# A nanobody against a bacterial nucleotidyl transferase domain protein

The target was a bacterial polymerase nucleotidyl transferase domain-containing protein.

Target sequence: MFDIIRGSVVPPAEEGFPDTQRIIKMDKDEVIRLMREHSGILMTEYGVSRIGVFGSVLNGAMTEESDLDVVVEFQRPIGFRFNRLVEYLEDLFGRKVDVLTRDGIENIRVKEVARDIKRTLIYA

Starting nanobody, numbered sequentially along the chain: QVQLQESGGGLVQPGGSLRLSCAASGFIFKTRRMSWVRQAPGEGREWVSYIDIPRDRTYYADSVKGRFTIARDNVKNTLYLLMDSLKSDDTAVYYCARLRYVRIAGYAYPSPAVWGQGTQVTVSS

Structure prediction before any mutation:
Amino acid sequence: MFDIIRGSVVPPAEEGFPDTQRIIKMDKDEVIRLMREHSGILMTEYGVSRIGVFGSVLNGAMTEESDLDVVVEFQRPIGFRFNRLVEYLEDLFGRKVDVLTRDGIENIRVKEVARDIKRTLIYA
Amino acid sequence: QVQLQESGGGLVQPGGSLRLSCAASGFIFKTRRMSWVRQAPGEGREWVSYIDIPRDRTYYADSVKGRFTIARDNVKNTLYLLMDSLKSDDTAVYYCARLRYVRIAGYAYPSPAVWGQGTQVTVSS
């Protein structure tokens, strides 16, 4: 049970954190801000040259159970580090993250879906 | 597999110093938020310190500010807690933890996701 008496969410003692009250509302603006803030790690450790968002986060339809839909562009192939990238993003955003590449978008069988992603995608 | 192994605990007199170490493996250490958490006998877990990404900003509980220092060595994949001016109230099992954000009611806050086995620190009066 979280304590919100002082206007912040304080984790239970067994989870306990932090004196800085790092409580983050996970909306579109915060997702983009985090992506920009972490762009150095994304490039250096995961080879990501650009990252963007699409789907429910953009129109406020995101629920507690919604996956975060992202598109990534790589500077170089990253092989097995792709799974590490997904884990990193999931821990960064506190939810499941669906990662697409530009090639992945082009291979989507239902072409209306591919067009909608390309049209609505916002790069960080 | 992800593993965290603490060491460096022991018995120390009040006013003394200790350095705790946490050896990490099975993940890219330098890309992850890390923390120290402690648990005194009969108490709940208490946050001590954490180091954030991407710029290794450090944060401390009020009870340890000015006395404890968190640091890491990304070459050795090791997290440290340098403890100075130890008091009897610092007696606890100290755990290294890898953090993730946890979502509650549309908000995210850091929470331990992977834990070590702990190392005992005892400050005897």
């Amino acid at each position: 049970m979280f304590d919100i008496i002082r206007g912040s969410v304080v984790p239970p003692a067994e989870e306990g954190f932090p004196d800085t009250q790092r409580i983050i509302k996970m909306d579109k603006d915060e997702v983009i801000r985090l992506m920009r803030e972490h762009s150095g790690i994304l490039m250096t450790e995961y080879g990501v040259s650009r990252i963007g968002v699409f789907g429910s986060v953009l129109n406020g339809a995101m629920t507690e159970e919604s996956d975060l839909d992202v598109v990534v562009e790589f500077q170089r192939p990253i092989g097995f580090r792709f799974n590490r990238l997904v884990e990193y993003l999931e821990d960064l955003f506190g939810r499941k993250v669906d990662v697409l590449t530009r090639d992945g978008i082009e291979n989507i069988r239902v072409k209306e879906v591919a067009r909608d992603i390309k049209r609505t995608l916002i790069y960080a | 597999q992800v593993q965290l192994q603490e060491s460096g605990g022991g018995l120390v007199q009040p006013g003394g110093s200790l350095r705790l170490s946490c050896a990490a493996s099975g993940f890219i250490f330098k890309t992850r938020r890390m923390s120290w958490v402690r648990q005194a006998p009969g108490e709940g877990r208490e946050w001590v310190s954490y180091i954030d990404i991407p710029r290794d900003r450090t944060y401390y509980a009020d009870s340890v500010k000015g006395r404890f220092t968190i640091a890491r060595d990304n070459v050795k994949n090791t997290l440290y807690l340098l403890m100075d001016s130890l008091k009897s109230d610092d007696t606890a099992v100290y755990y290294c933890a890898r953090l993730r954000y946890v979502r509650i009611a549309g908000y995210a806050y850091p929470s331990p996701a992977v834990w070590g086995q702990g190392t005992q620190v005892t400050v005897s009066s």

All structures and changes in binding described here were predicted by computation, and none was observed experimentally.

## The three binding loops

The first variant put proline in place of Arg103 and valine in place of Pro112, both in the binder's CDR3. Predicted binding was essentially unchanged. Arg103 had hydrogen-bonded to the backbone of target Glu64 and Gly94, but sat near the like charge of target Arg95. Proline hardly reached these residues, so lost bonds and relieved repulsion may have cancelled. Val112 gave up target Glu15 and only grazed target Val9.

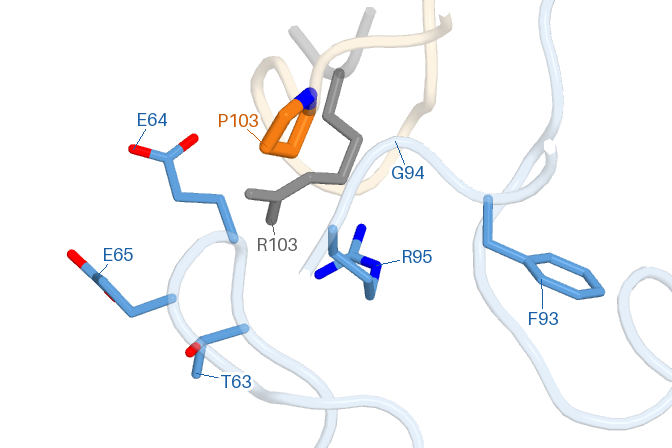
Proline (orange) in place of Arg103 (gray), with target residues including Glu64, Gly94 and Arg95 in blue. Dashes in these pictures mark polar contacts in a single prediction; the text goes by what most predictions agree on, which may be fewer bonds.

Arginine in place of Lys30 in CDR1, with valine in place of Ala108 in CDR3, scored about level with the starting design. Arg30 preserved the salt bridge to target Glu45. Val108 rested against target Ile24 but lacked alanine's backbone hydrogen bond to it. Neither replacement was kept.

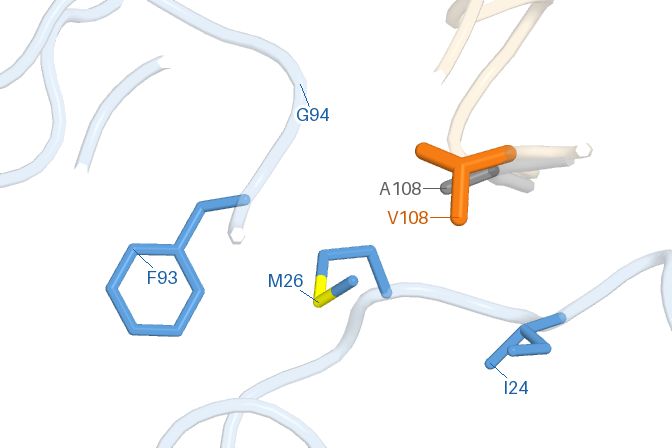
Valine in place of Ala108, beside target Ile24 and Met26.

A variant with methionine in place of Ser35, glutamine in place of Asp52 and asparagine in place of Ile53 was predicted to bind worse. It gave no reliable pose, leaving only the old contacts to interpret. In CDR2, Asp52 had paired with target Arg22 and Ile53 had packed against target His38 and Tyr88, while Ser35 had no steady partner. Losing a charge or a hydrophobic contact could explain the decline.

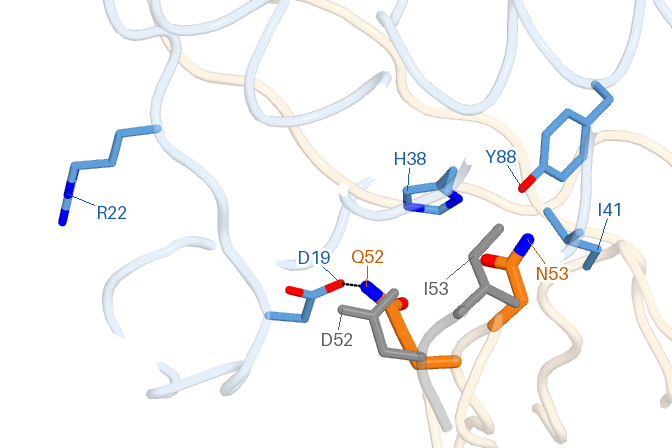
Asparagine in place of Ile53 and glutamine in place of Asp52, with target Arg22, His38 and Tyr88.

## CDR2 and the middle of CDR3

Next came leucine in place of Tyr50, tyrosine in place of Arg103 and leucine in place of Ala105. Predicted binding improved, and this became the working design. In a shifted pose, Leu50 lay against target Phe17 and Pro18, whereas tyrosine had touched target Arg22. Tyr103 packed against target Met26, Phe93 and Gly94 and hydrogen-bonded to the backbone of target Leu92. Leu105 kept a backbone bond to target Glu64 and reached target Phe2. More nonpolar contact and less charge repulsion probably helped, though no single replacement could be credited.

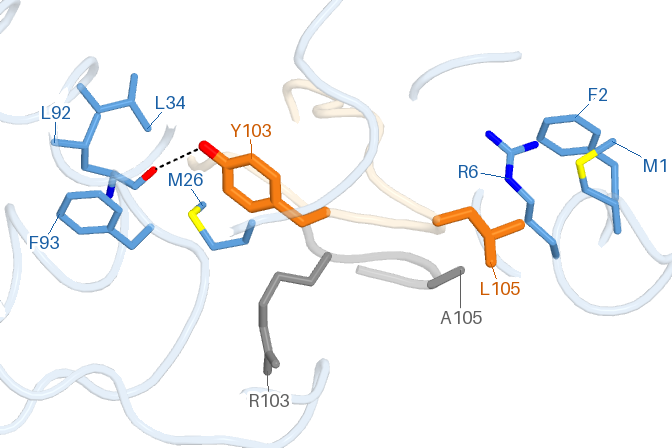
Tyrosine in place of Arg103 and leucine in place of Ala105, with target Phe2, Met26, Leu92 and Phe93.

With valine in place of Ile53 and leucine in place of Tyr103, the next variant scored far above the working design and succeeded it. Val53 met target Ile41 instead of His38 and Tyr88. Leu103 stayed against target Met26 and Gly94 and also touched target Arg95, without bringing a charge to it. The pose moved again, giving binder Arg100 a salt bridge to target Asp91 and setting binder Tyr101 and Tyr107 against target Met26 and Lys25, respectively. The gain may therefore have come partly from a better seating of the whole loop.

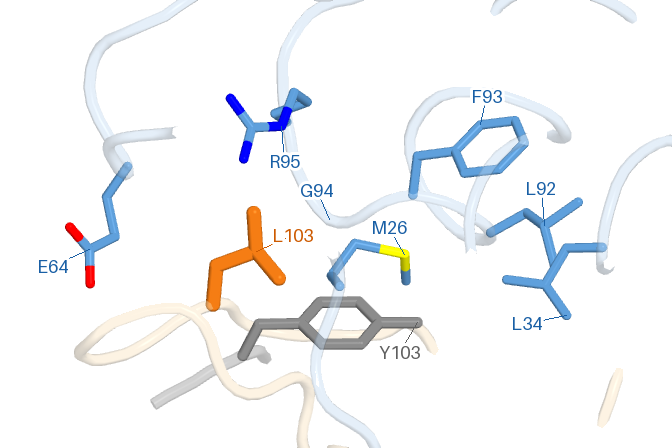
Leucine in place of Tyr103, among target Met26, Gly94 and Arg95.

## CDR1 and the length of CDR3

Tyrosine in place of Ile28, together with arginine in place of both Leu105 and Tyr107, greatly reduced predicted binding. Ile28 had nestled against target Tyr46, Arg81 and Arg84, Tyr107 had lain along target Ile23 and Lys25, and Leu105 had bonded through its backbone. The variant could not be placed with confidence, but crowding at position 28 or repulsion between Arg107 and target Lys25 were plausible causes.

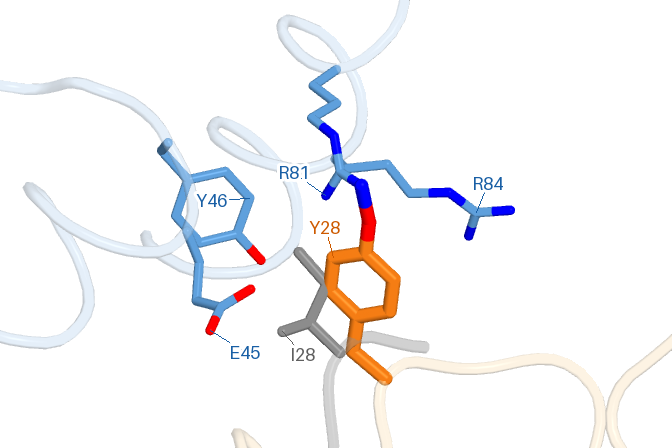
Tyrosine in place of Ile28, near target Glu45, Tyr46, Arg81 and Arg84.

The variant carrying lysine in place of Tyr101 and tyrosine in place of Gly106 was far inferior by the score, and its pose was uncertain. Tyr101 had covered target Ile24 and Met26 and hydrogen-bonded to the backbone of target Arg22 and Asp91. Gly106 had made backbone bonds to target Met26 and Glu64. Lysine is a poor substitute for a ring on a nonpolar surface, and such a close backbone approach may have left no room for a bulky side chain at 106.

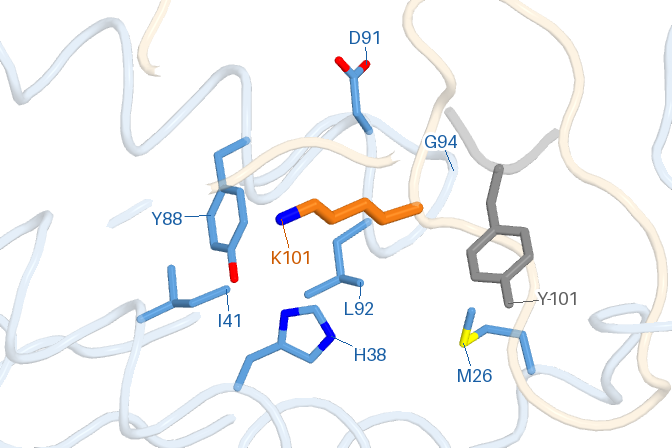
Lysine in place of Tyr101, laid onto the earlier design's pose, with target Met26, Tyr88 and Asp91.

Tyrosine in place of Arg32, isoleucine in place of Val53 and arginine in place of Leu103 were together predicted to bind much worse. No dependable pose emerged. The replacements removed the charge that Arg32 had offered target Glu87 and Asp91, enlarged the side chain facing target Ile41, and returned a positive charge to the position beside target Arg95. Their effects could not be separated.

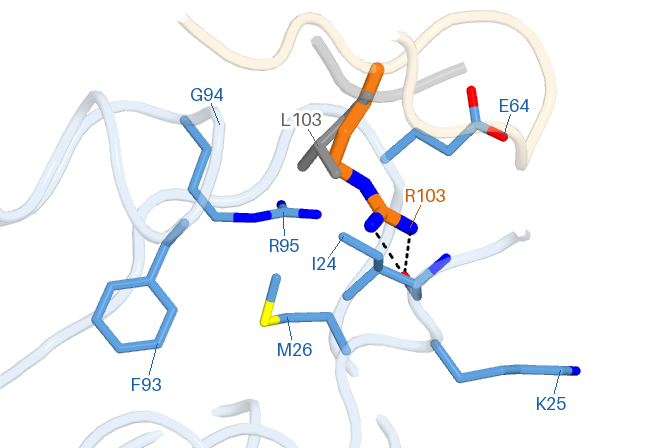
Arginine in place of Leu103, with target Met26, Glu64 and Arg95.

Arginine in place of Leu103 appeared again, now with valine in place of Ala108 and leucine in place of Pro110. This variant scored far below the working design and had no trustworthy pose. Ala108 had paired its backbone with target Ile24 and touched target Met26, while Pro110 had leaned on target Arg22. Besides the charge at 103, added bulk and the loss of proline's rigidity may have disturbed this close fit.

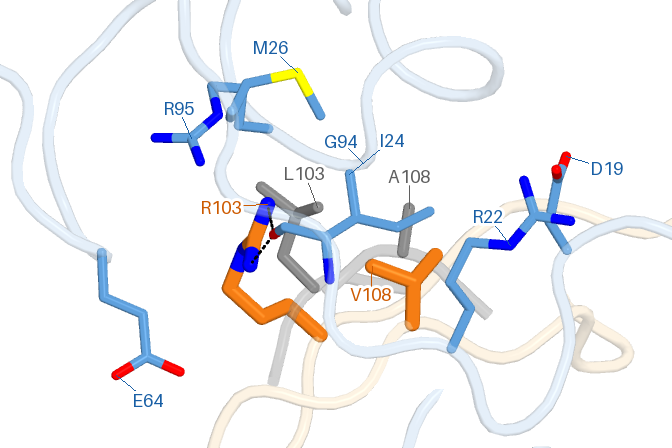
Arginine in place of Leu103 and valine in place of Ala108, with target Ile24, Met26 and Arg95.

Predicted binding fell sharply with tryptophan in place of Tyr101 and methionine in place of Ala108. Both original residues had packed against target Ile24 and Met26. Enlarging them together may have overfilled that shared space, although the modelled complex was too uncertain to show it.

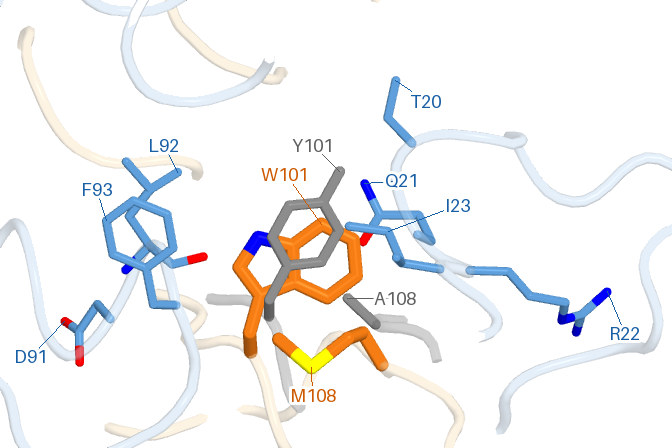
Tryptophan in place of Tyr101 and methionine in place of Ala108, with target Arg22, Ile23 and Asp91.

Tyrosine in place of Arg32, glycine in place of Leu105 and asparagine in place of Tyr107 left predicted binding about the same, and the working design stood. Tyr32 traded arginine's salt bridges for a hydrogen bond to target Asp91. Gly105 kept the backbone bond to target Glu64, which needed no side chain, and Asn107 still touched target Ile23. These positions thus appeared fairly tolerant.

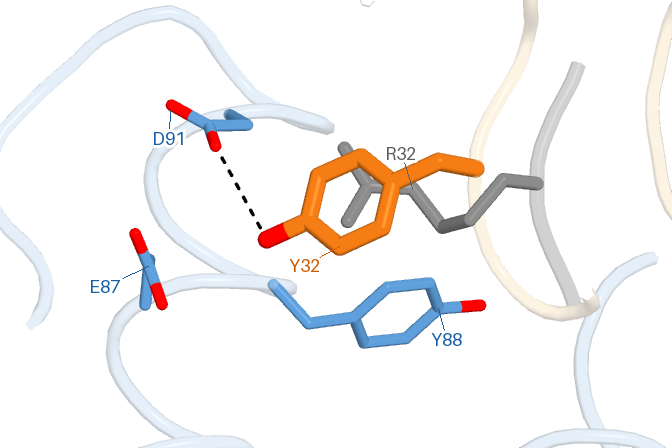
Tyrosine in place of Arg32, beside target Glu87, Tyr88 and Asp91.

A variant with tyrosine in place of Thr31 and histidine in place of Arg32 was predicted to bind far worse, and it found no convincing pose. Thr31 had sat among target Ile41, Glu45, Tyr46 and Tyr88, hydrogen-bonded to that Tyr46. Since position 32 had already accepted a neutral ring, a large side chain in threonine's snug site was the likelier cause.

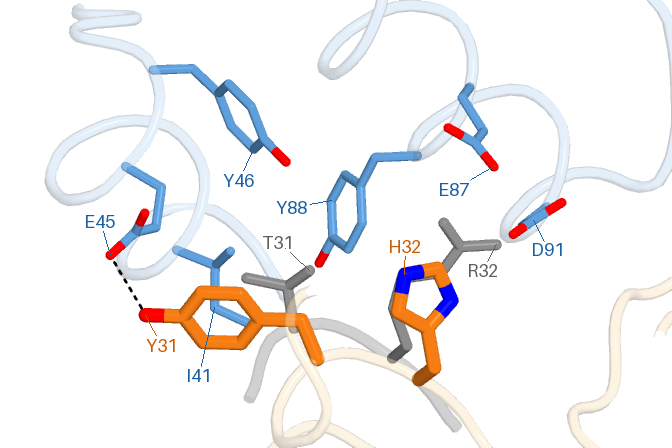
Tyrosine in place of Thr31 and histidine in place of Arg32, with target Ile41, Tyr46, Tyr88 and Asp91.

## Around the target's charged side chains

Tyrosine in place of Leu50 and arginine in place of Leu103 restored two starting residues, and the result was far inferior by the score. Tyr50 lost leucine's contact with target Pro18 and found no steady substitute. Arg103 gained a salt bridge to target Glu64, but left target Met26 and lay near the positive charge of target Arg95. Binder Arg32 also lost its salt bridge to target Glu87, and binder Leu105 its bond to target Glu64. The new ion pair apparently did not repay these losses.

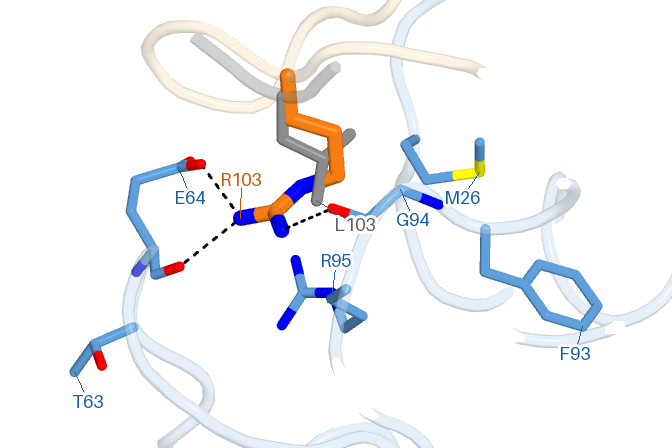
Arginine in place of Leu103, with target Met26, Glu64, Gly94 and Arg95.

Combining arginine in place of Lys30, histidine in place of Pro54 and glutamate in place of Tyr107 strongly reduced predicted binding. The new contacts could not be read reliably. Arg30 and a smaller residue at 107 had been tolerated before, which cast suspicion on losing Pro54 from its seat against target Glu37, His38 and Ile41. A charge beside nonpolar target Ile23 may also have hurt.

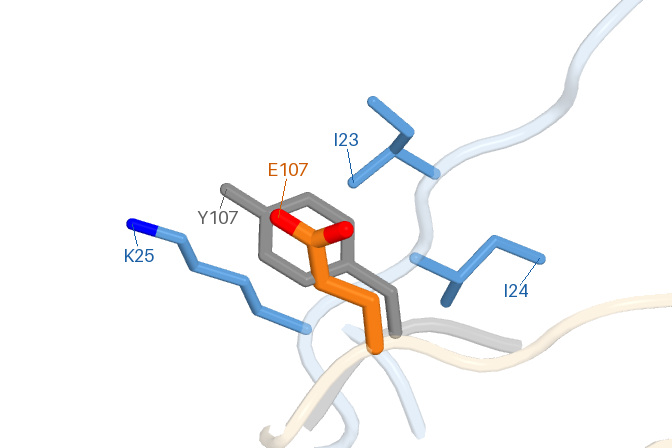
Glutamate in place of Tyr107, alongside target Ile23, Ile24 and Lys25.

Arginine in place of Lys30, tyrosine in place of Arg32 and phenylalanine in place of Tyr101 scored below the working design. Arg30 held on to target Glu45, and Tyr32 touched target Tyr88 and Asp91 without salt bridges. Phe101 retained the ring's packing but lost the hydrogen bond to the backbone of target Arg22, while binder Val53 parted from target Ile41. The missing hydroxyl was a reasonable suspect, though it was never tested alone.

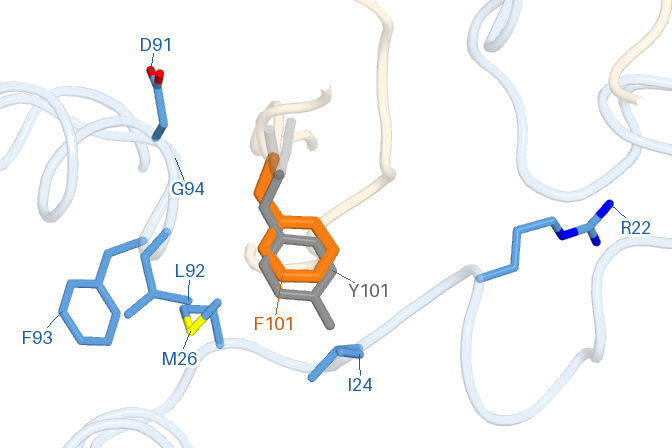
Phenylalanine in place of Tyr101, with target Arg22, Ile24, Met26 and Asp91.

## The whole interface

The best design came from the fifth variant and was predicted to bind far better than the start, with a confidently modelled interface. It carried Leu50, Val53, Leu103 and Leu105.

Final sequence: QVQLQESGGGLVQPGGSLRLSCAASGFIFKTRRMSWVRQAPGEGREWVSLIDVPRDRTYYADSVKGRFTIARDNVKNTLYLLMDSLKSDDTAVYYCARLRYVLILGYAYPSPAVWGQGTQVTVSS

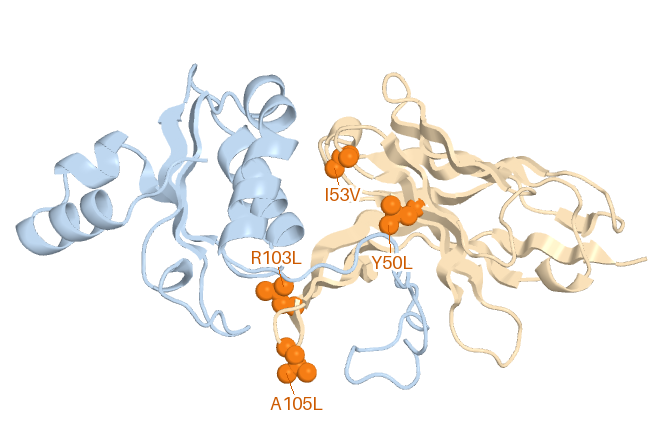
The final complex, with the target pale blue, the binder pale orange and side chains that differ from the start as orange spheres.

The predictions favored a CDR3 lying closely along target residues 22 to 26, with tyrosine at 101, small residues at 106 and 108 for backbone pairing, and leucine at 103 against target Met26. Along the target's helices, they favored compact side chains at binder positions 28, 31, 53 and 54, while leucine at 50 met target Pro18. Binder Lys30, Arg32, Arg98 and Arg100 complemented target Glu45, Glu87 and Asp91, although position 32, like 105 and 107, allowed some variation.

Because replacements always came in groups, these preferences remained inferences. The predictions argued against arginine at 103 beside target Arg95, replacing Tyr101, and adding bulk where small residues already fitted closely.